# A helical minibinder against an OsmC/Ohr family protein

A tyrosine with a lysine beside it marked the binding site on this bacterial OsmC/Ohr family protein. Around it lay a mostly helical surface of hydrophobic and charged side chains. All structures and binding effects described here were computed, and none was measured.

Target sequence: MVEAKLKWTGGIRFEGESLFGHKIVTDGALSAGGDESGYKPTELLMFALAGCTGVDVVTILNKMRQEVTGIEIEVKGQQPEQFPKPFNRIEIKYTFRGKKLDRDKIKQAVHLSEEKYCSVSQTLKGIANIISTVEIIEE

Starting binder, 91 residues: SNNFSFEELQDMHYDLMAEAEELIREAHREQYADDDAFKDLSMSFDVLIFDLRQFVRDNDASSYELREVEMMIERSREIMERMDEVVRRYQ

Here is the predicted structure of the unmutated complex.
């Protein structure tokens, strides 16, 4: 079971506590009547995808004995112009830094996350076309 | 020991894959309180199976150290046995 609870704190701002006891705040853009005092709700979905697949690829690459020194994950979600505006295309760019990285192992780790282990990716695939790219930077 | 032929090792790998698929189907029928432990073991198994894919696809034994392949298959079976233990602890 994965749960979330938020309490309204005025305006369009909400507060809650993460599973691990960390404060989370959501708010809106100034143009939407918010104060930018927390995460925009839609960006949290993009962060959730990046974080979920990030945990997978780190774990798998460690098991593959790949000496990764840096990982960056960029997620861009596209929406229709008119309501309803679900994300219908999501692009994930992985950048891996390290020495003597094996390209096939890196690609396999990303593949395993996206096709098997990342719950957020599997949830979103029902509505969104998810496209991933991998960049490897030898150090 | 390396008492197995190239073909025998390939057959052992295919048998292991079939056993793992059945174990995963059984695991999906049950709710596990230790989903994280099963996920970690499953990832370890997938890594080893990936390392073995070149061997399984190859038709030429001369490029392989058969003892090393046998050790990888033994390692994969050990991980599957630990996954099976996690499944049985729920039953």

The binder met the target through its second helix. Binder Lys39, Ser42, Met43 and Asp46 surrounded the target's Tyr117, with Lys39 also forming a salt bridge to target Asp56, and Asp46 one to target Lys116. Binder Asp40 and Ser44 engaged target Lys63, while Val47 and Phe50 extended the packing along the binder helix. Each variant was made from the best design so far, called the working design.

## 1. D46V

D46V likely made the binder much looser than the starting design. Binder Asp46 had rested against target Leu112 and Tyr117, paired with Lys116 and hydrogen-bonded to Tyr117. A valine side chain can supply neither polar interaction, which may explain why the variant had no reliable bound position.

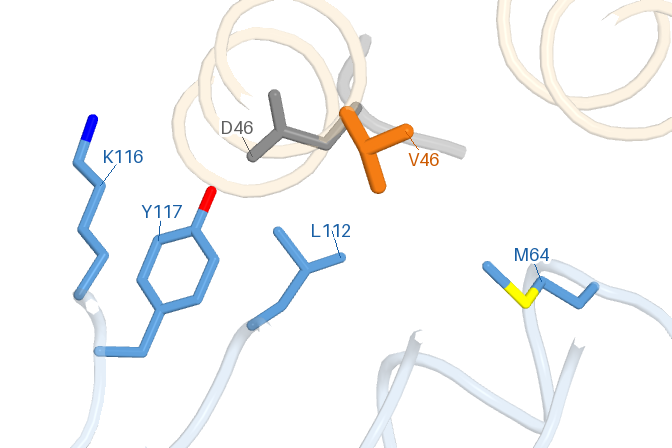
D46V, with the old side chain in gray, the new one in orange, and target Met64, Leu112, Lys116 and Tyr117 in blue. Throughout, dashed lines are the polar contacts of just the one model drawn; the text follows the consensus of the predictions, so the two can differ.

## 2. V47F+F50L

With V47F+F50L, the binder was predicted to underperform the working design by a wide margin. Binder Val47 had fitted against target Lys63 and Met64, and Phe50 against target Asp104, Lys105 and Gln108. No convincing complex emerged. Crowding at 47 or a smaller packing surface at 50 could have been responsible.

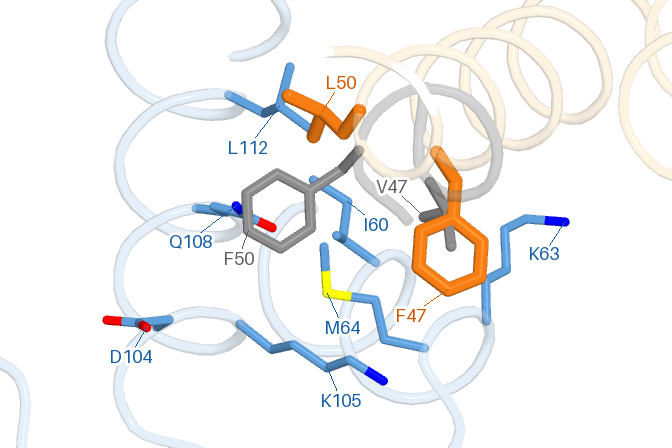
V47F+F50L among target Ile60, Lys63, Met64, Asp104, Lys105, Gln108 and Leu112.

## 3. D40E+S44A

The next variant carried D40E+S44A, and its computed affinity fell far below that of the working design. Both binder positions had held target Lys63, Asp40 by a salt bridge and Ser44 by a hydrogen bond. Glutamate kept the charge while alanine removed the hydroxyl, but the binding arrangement became uncertain, and this pair alone could not separate their effects.

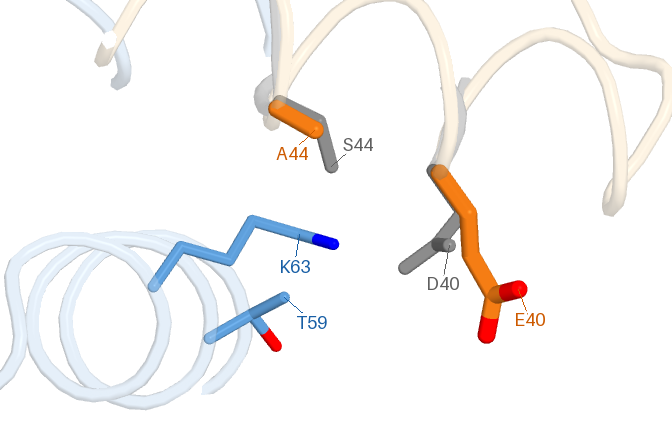
D40E+S44A laid onto the earlier design's pose, beside target Thr59 and Lys63.

## 4. D46L+D51S

Relative to the working design, D46L+D51S seemed to strongly disfavor complex formation in the prediction. The pair removed two acids from the second helix: Asp46, the partner of target Lys116 and Tyr117, and Asp51, which only grazed target Lys105. The variant could not be placed dependably. Losing negative charge near these lysines was a plausible cause.

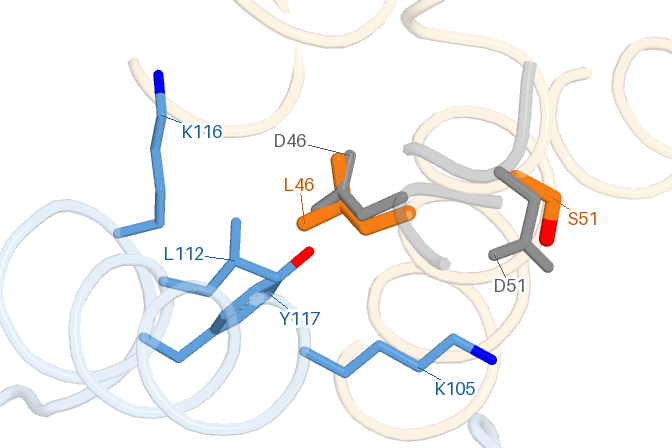
D46L+D51S with target Lys105, Leu112, Lys116 and Tyr117.

## 5. D46P

D46P was predicted to give a far looser binder than the working design. Proline removed the carboxylate facing target Lys116 and Tyr117 and, lacking a backbone amide hydrogen, may also have distorted the helix. No trustworthy bound structure resulted.

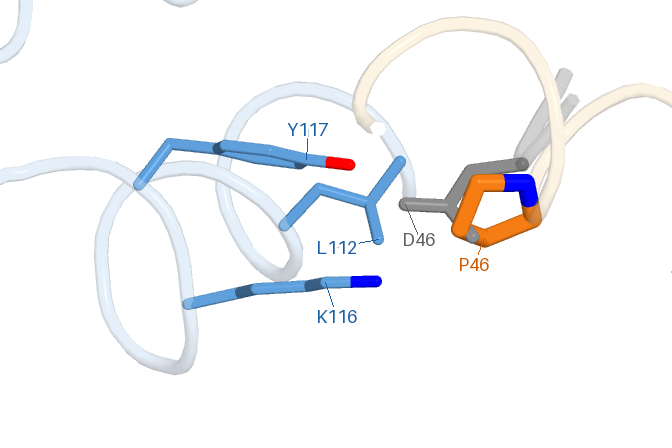
D46P superimposed on the earlier design's pose, near target Leu112, Lys116 and Tyr117.

## 6. S42F

The S42F binder underperformed the working design in the calculations. Binder Phe42 still lay against target Tyr117 and kept the backbone hydrogen bond, but the serine's side-chain hydrogen bond was gone. The larger nonpolar surface apparently did not compensate for the hydroxyl.

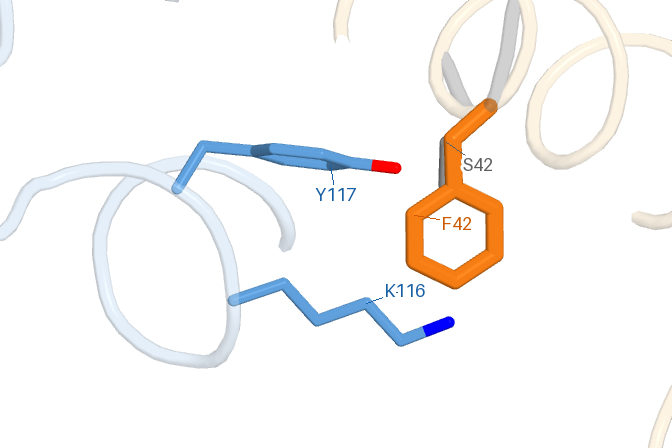
S42F beside target Lys116 and Tyr117.

## 7. D46Q

With D46Q, predicted affinity was sharply lowered relative to the working design. Glutamine can form hydrogen bonds but cannot reproduce the salt bridge to target Lys116, and the variant had no well-defined placement. Polarity alone seemed insufficient at binder position 46.

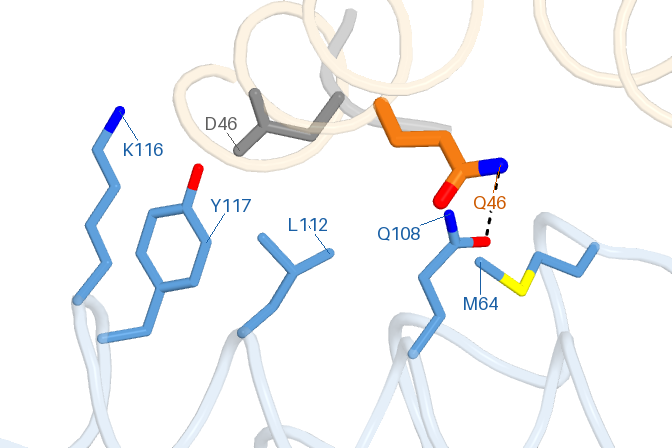
D46Q among target Met64, Gln108, Leu112, Lys116 and Tyr117.

## 8. N3D+F55Y

As modelled, N3D+F55Y seemed to strongly favor complex formation over the working design. Neither binder position, 3 in the N-terminal loop or 55 in the second helix, touched the target consistently before or after. Elsewhere, binder Phe4 gained packing against target Arg65, and Phe50 against target Met64.

An added acid might have drawn the loop toward this basic surface, or the tyrosine might have adjusted the binder's own packing, but neither replacement was tested alone. Both were carried forward in the new working design.

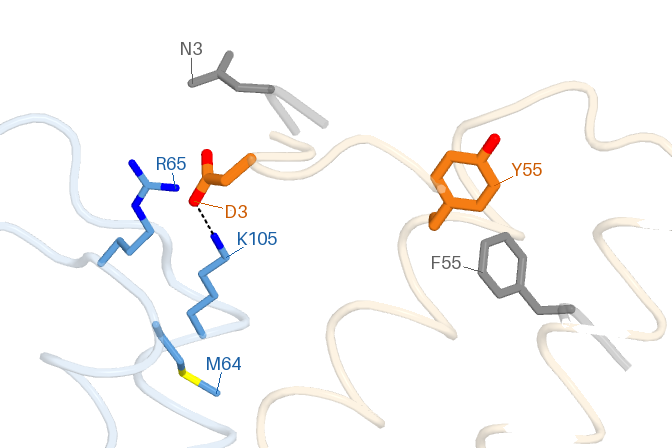
N3D+F55Y, with the old binder laid onto the new pose and target Met64, Arg65 and Lys105 drawn.

## 9. S44D

S44D was expected to make the binder much looser than the new working design. Binder Ser44 had hydrogen-bonded to target Lys63, whereas Asp44 packed against it and formed a salt bridge. Meanwhile, binder Phe4 lost its contact with target Arg65. An attractive local charge pair may have come at the expense of the wider fit.

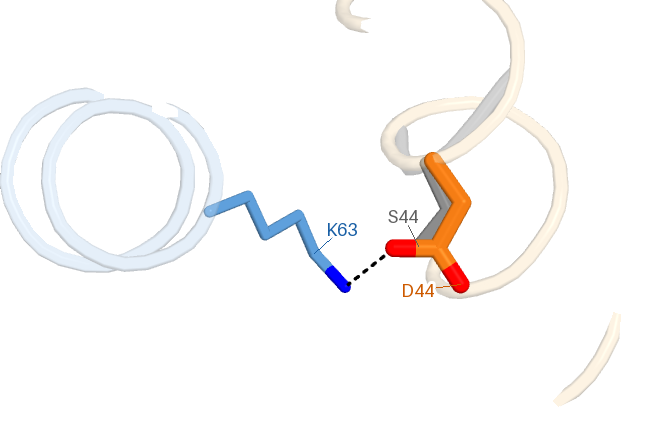
S44D next to target Lys63.

## 10. V47M

The V47M binder fell far short of the working design in predicted binding. The compact binder valine had sat against target Lys63 and Met64, and methionine yielded no credible complex. Together with the earlier variant containing Phe47, this suggested limited room for a larger side chain.

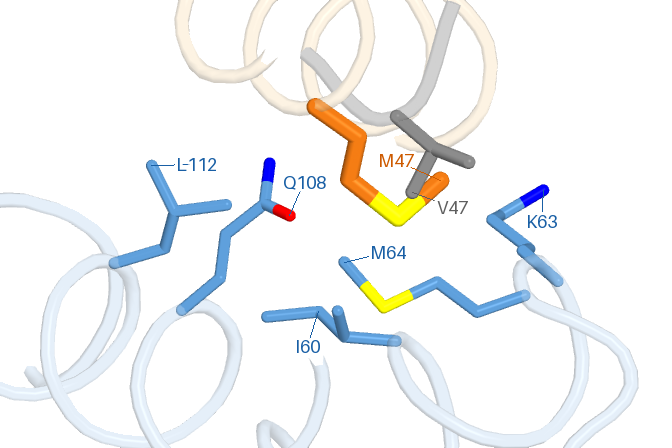
V47M among target Ile60, Lys63, Met64, Gln108 and Leu112.

## 11. D40P+S44D

For D40P+S44D, modelled affinity was greatly lowered against the working design. Binder Asp40 had made a salt bridge and a backbone hydrogen bond with target Lys63, which Pro40 scarcely reached. Asp44 again paired with that lysine, and binder Phe4 again left target Arg65. Because S44D alone had also fared badly, the proline's share of the loss was unclear.

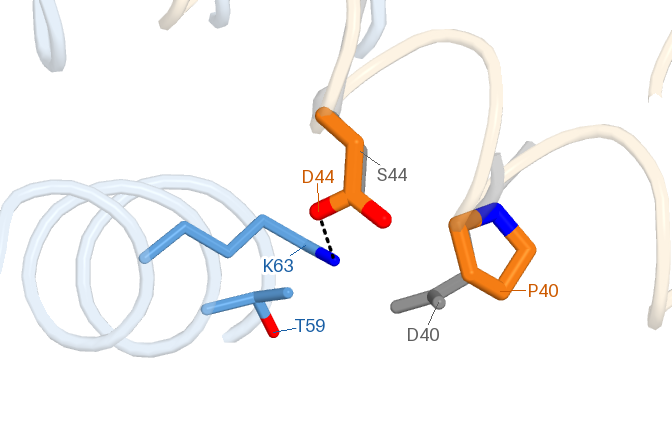
D40P+S44D beside target Thr59 and Lys63.

## 12. S42K

Compared with the working design, S42K appeared to weigh heavily against formation of the computed complex. The small binder serine had hydrogen-bonded to target Tyr117, and with lysine no clear binding mode remained. Loss of the hydroxyl, added bulk and a positive charge near target Lys116 could each have contributed.

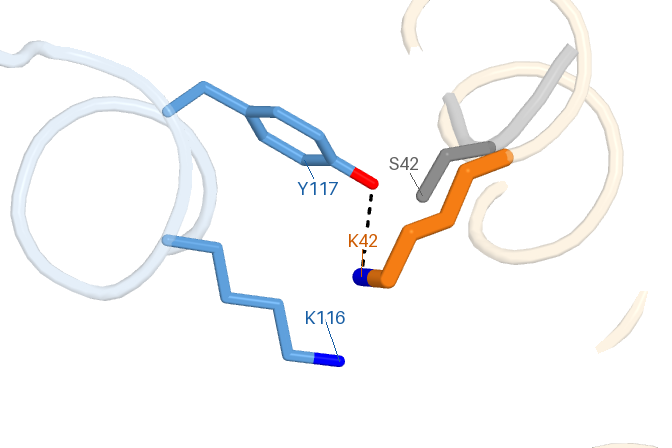
S42K with target Lys116 and Tyr117.

## 13. S1N+S44Q

S1N+S44Q was predicted to loosen binding greatly relative to the working design. At the binder's N terminus, Ser1 had brushed target Asp102 and Lys105, while Asn1 made no lasting contact. Gln44 leaned on target Lys63 without the serine's hydrogen bond, and binder Phe4 lost target Arg65. The resemblance to S44D pointed toward position 44, though the effects were not separated.

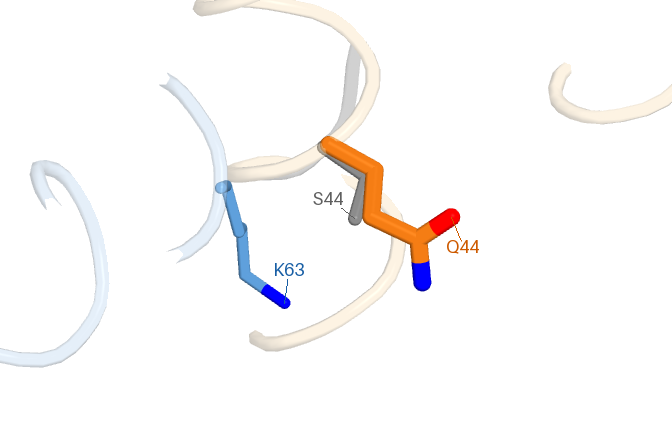
S44Q beside target Lys63.

## 14. D46S

With D46S, the binder was calculated to perform far below the working design. Serine is neutral and shorter than aspartate, so it probably could not link target Lys116 and Tyr117 while also reaching Leu112. Its bound position remained unresolved.

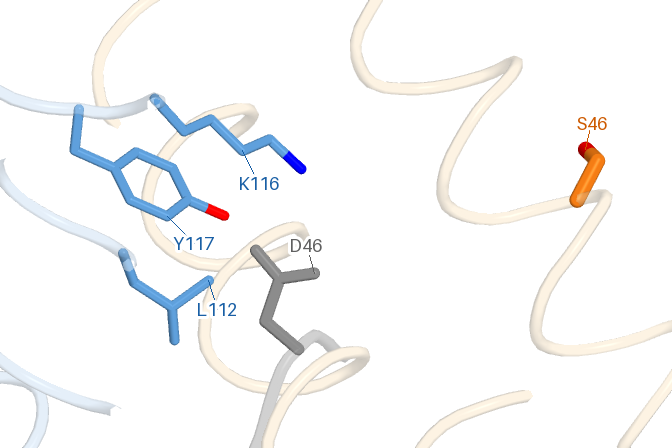
D46S laid onto the earlier design's pose, with target Leu112, Lys116 and Tyr117.

## 15. D3S+F4Y

The pair D3S+F4Y left predicted affinity much lower than in the working design. In the binder's N-terminal loop, Tyr4 failed to keep the packing that Phe4 had made with target Arg65, and position 3 had no persistent contact either way. The lost charge or the added ring hydroxyl might have displaced the loop.

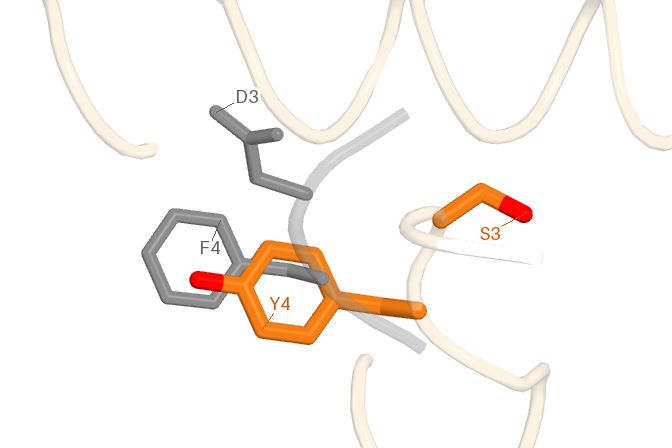
D3S+F4Y, with the old binder laid onto the new pose and no target residue close enough to draw.

## 16. D46E

Relative to the working design, D46E seemed to strongly disfavor the modelled complex. Binder Glu46 kept the salt bridge to target Lys116 and the packing against Leu112 and Tyr117, but lost the hydrogen bond to Tyr117. The binder shifted, separating Phe4 from target Arg65 and Phe50 from target Met64. One extra methylene apparently disturbed distant contacts, suggesting that length mattered here as well as charge.

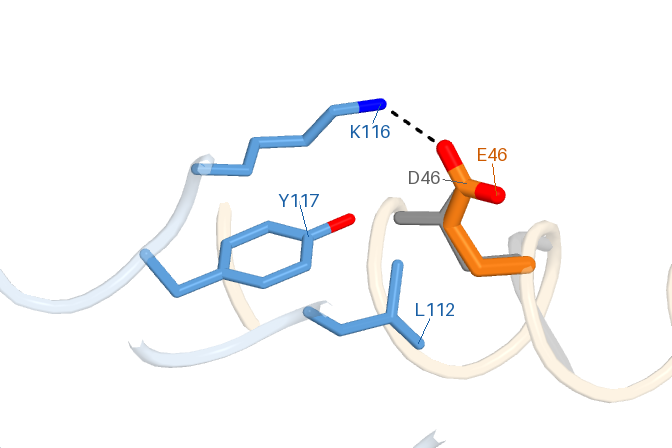
D46E against target Leu112, Lys116 and Tyr117.

## 17. D40E

D40E was predicted to make the binder neither tighter nor looser than the working design, and was not carried forward. Binder Glu40 preserved both the salt bridge and the backbone hydrogen bond with target Lys63. This tolerance implicated S44A in the earlier D40E+S44A result, although that pair had been tested on the starting sequence.

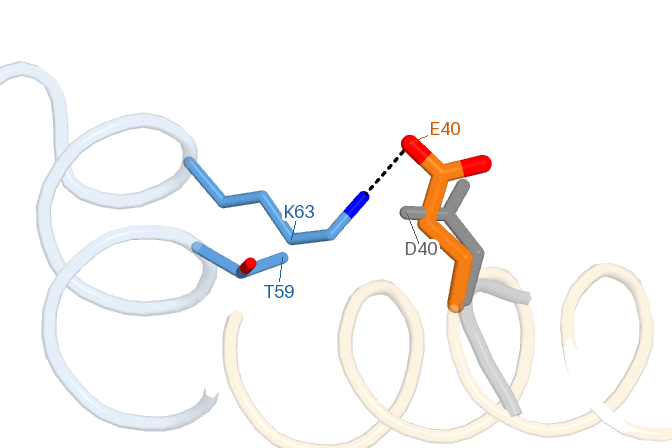
D40E near target Thr59 and Lys63.

## 18. D60G

The D60G binder outperformed the working design in the prediction, and the replacement was kept. Binder position 60 lay in a loop and had no stable target contact as either residue, so contacts did not explain the gain. Glycine may have eased the loop's backbone geometry.

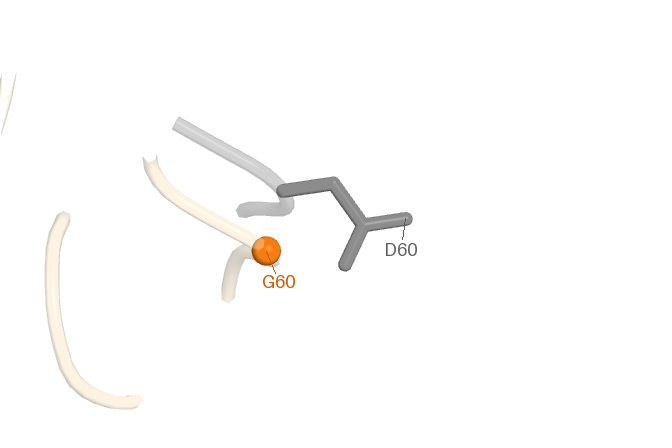
D60G, with no target residue near enough to be shown.

## The final design

The best design carried N3D+F55Y+D60G and was predicted to bind far better than the start.

Final binder: SNDFSFEELQDMHYDLMAEAEELIREAHREQYADDDAFKDLSMSFDVLIFDLRQYVRDNGASSYELREVEMMIERSREIMERMDEVVRRYQ

Its confidently modelled interface retained the original helix contacts and the added packing of Phe4 and Phe50. It also showed a salt bridge from binder Asp3 to target Lys105, which had not been evident when N3D was introduced.

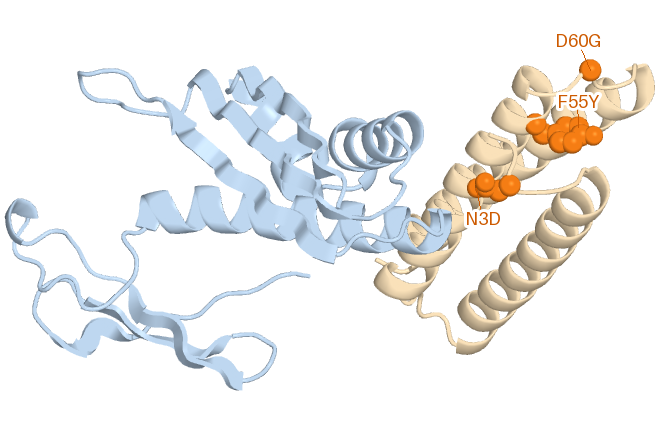
The whole final complex, with the target in pale blue, the binder in pale orange and side chains that differ from the start as orange spheres.

## What this target wants from a binder

The predictions favored a helix presenting short polar side chains around target Tyr117. Binder position 46 called for aspartate, which reached both Lys116 and Tyr117; every alternative tried, even glutamate, fared far worse. Serine was preferred at 42, facing Tyr117, and at 44, facing target Lys63. Position 40 accepted either acid.

For packing, the favored binder had compact Val47 against target Lys63 and Met64, Phe50 against Met64, Asp104, Lys105 and Gln108, and Phe4 against Arg65, with neighboring Asp3 pairing with target Lys105. Binder Lys39 paired with target Asp56, and Met43 spanned target Asp56, Thr59, Ile60, Lys63 and Tyr117, but neither binder position was varied.

The predictions argued against larger side chains at 42, 44 or 47, and gave no support to proline in the contact helix or to an extra salt bridge at 44. They favored preserving the helix's binding face and exploring its surroundings, since the computed gains came from positions that initially had no consistent contact with the target.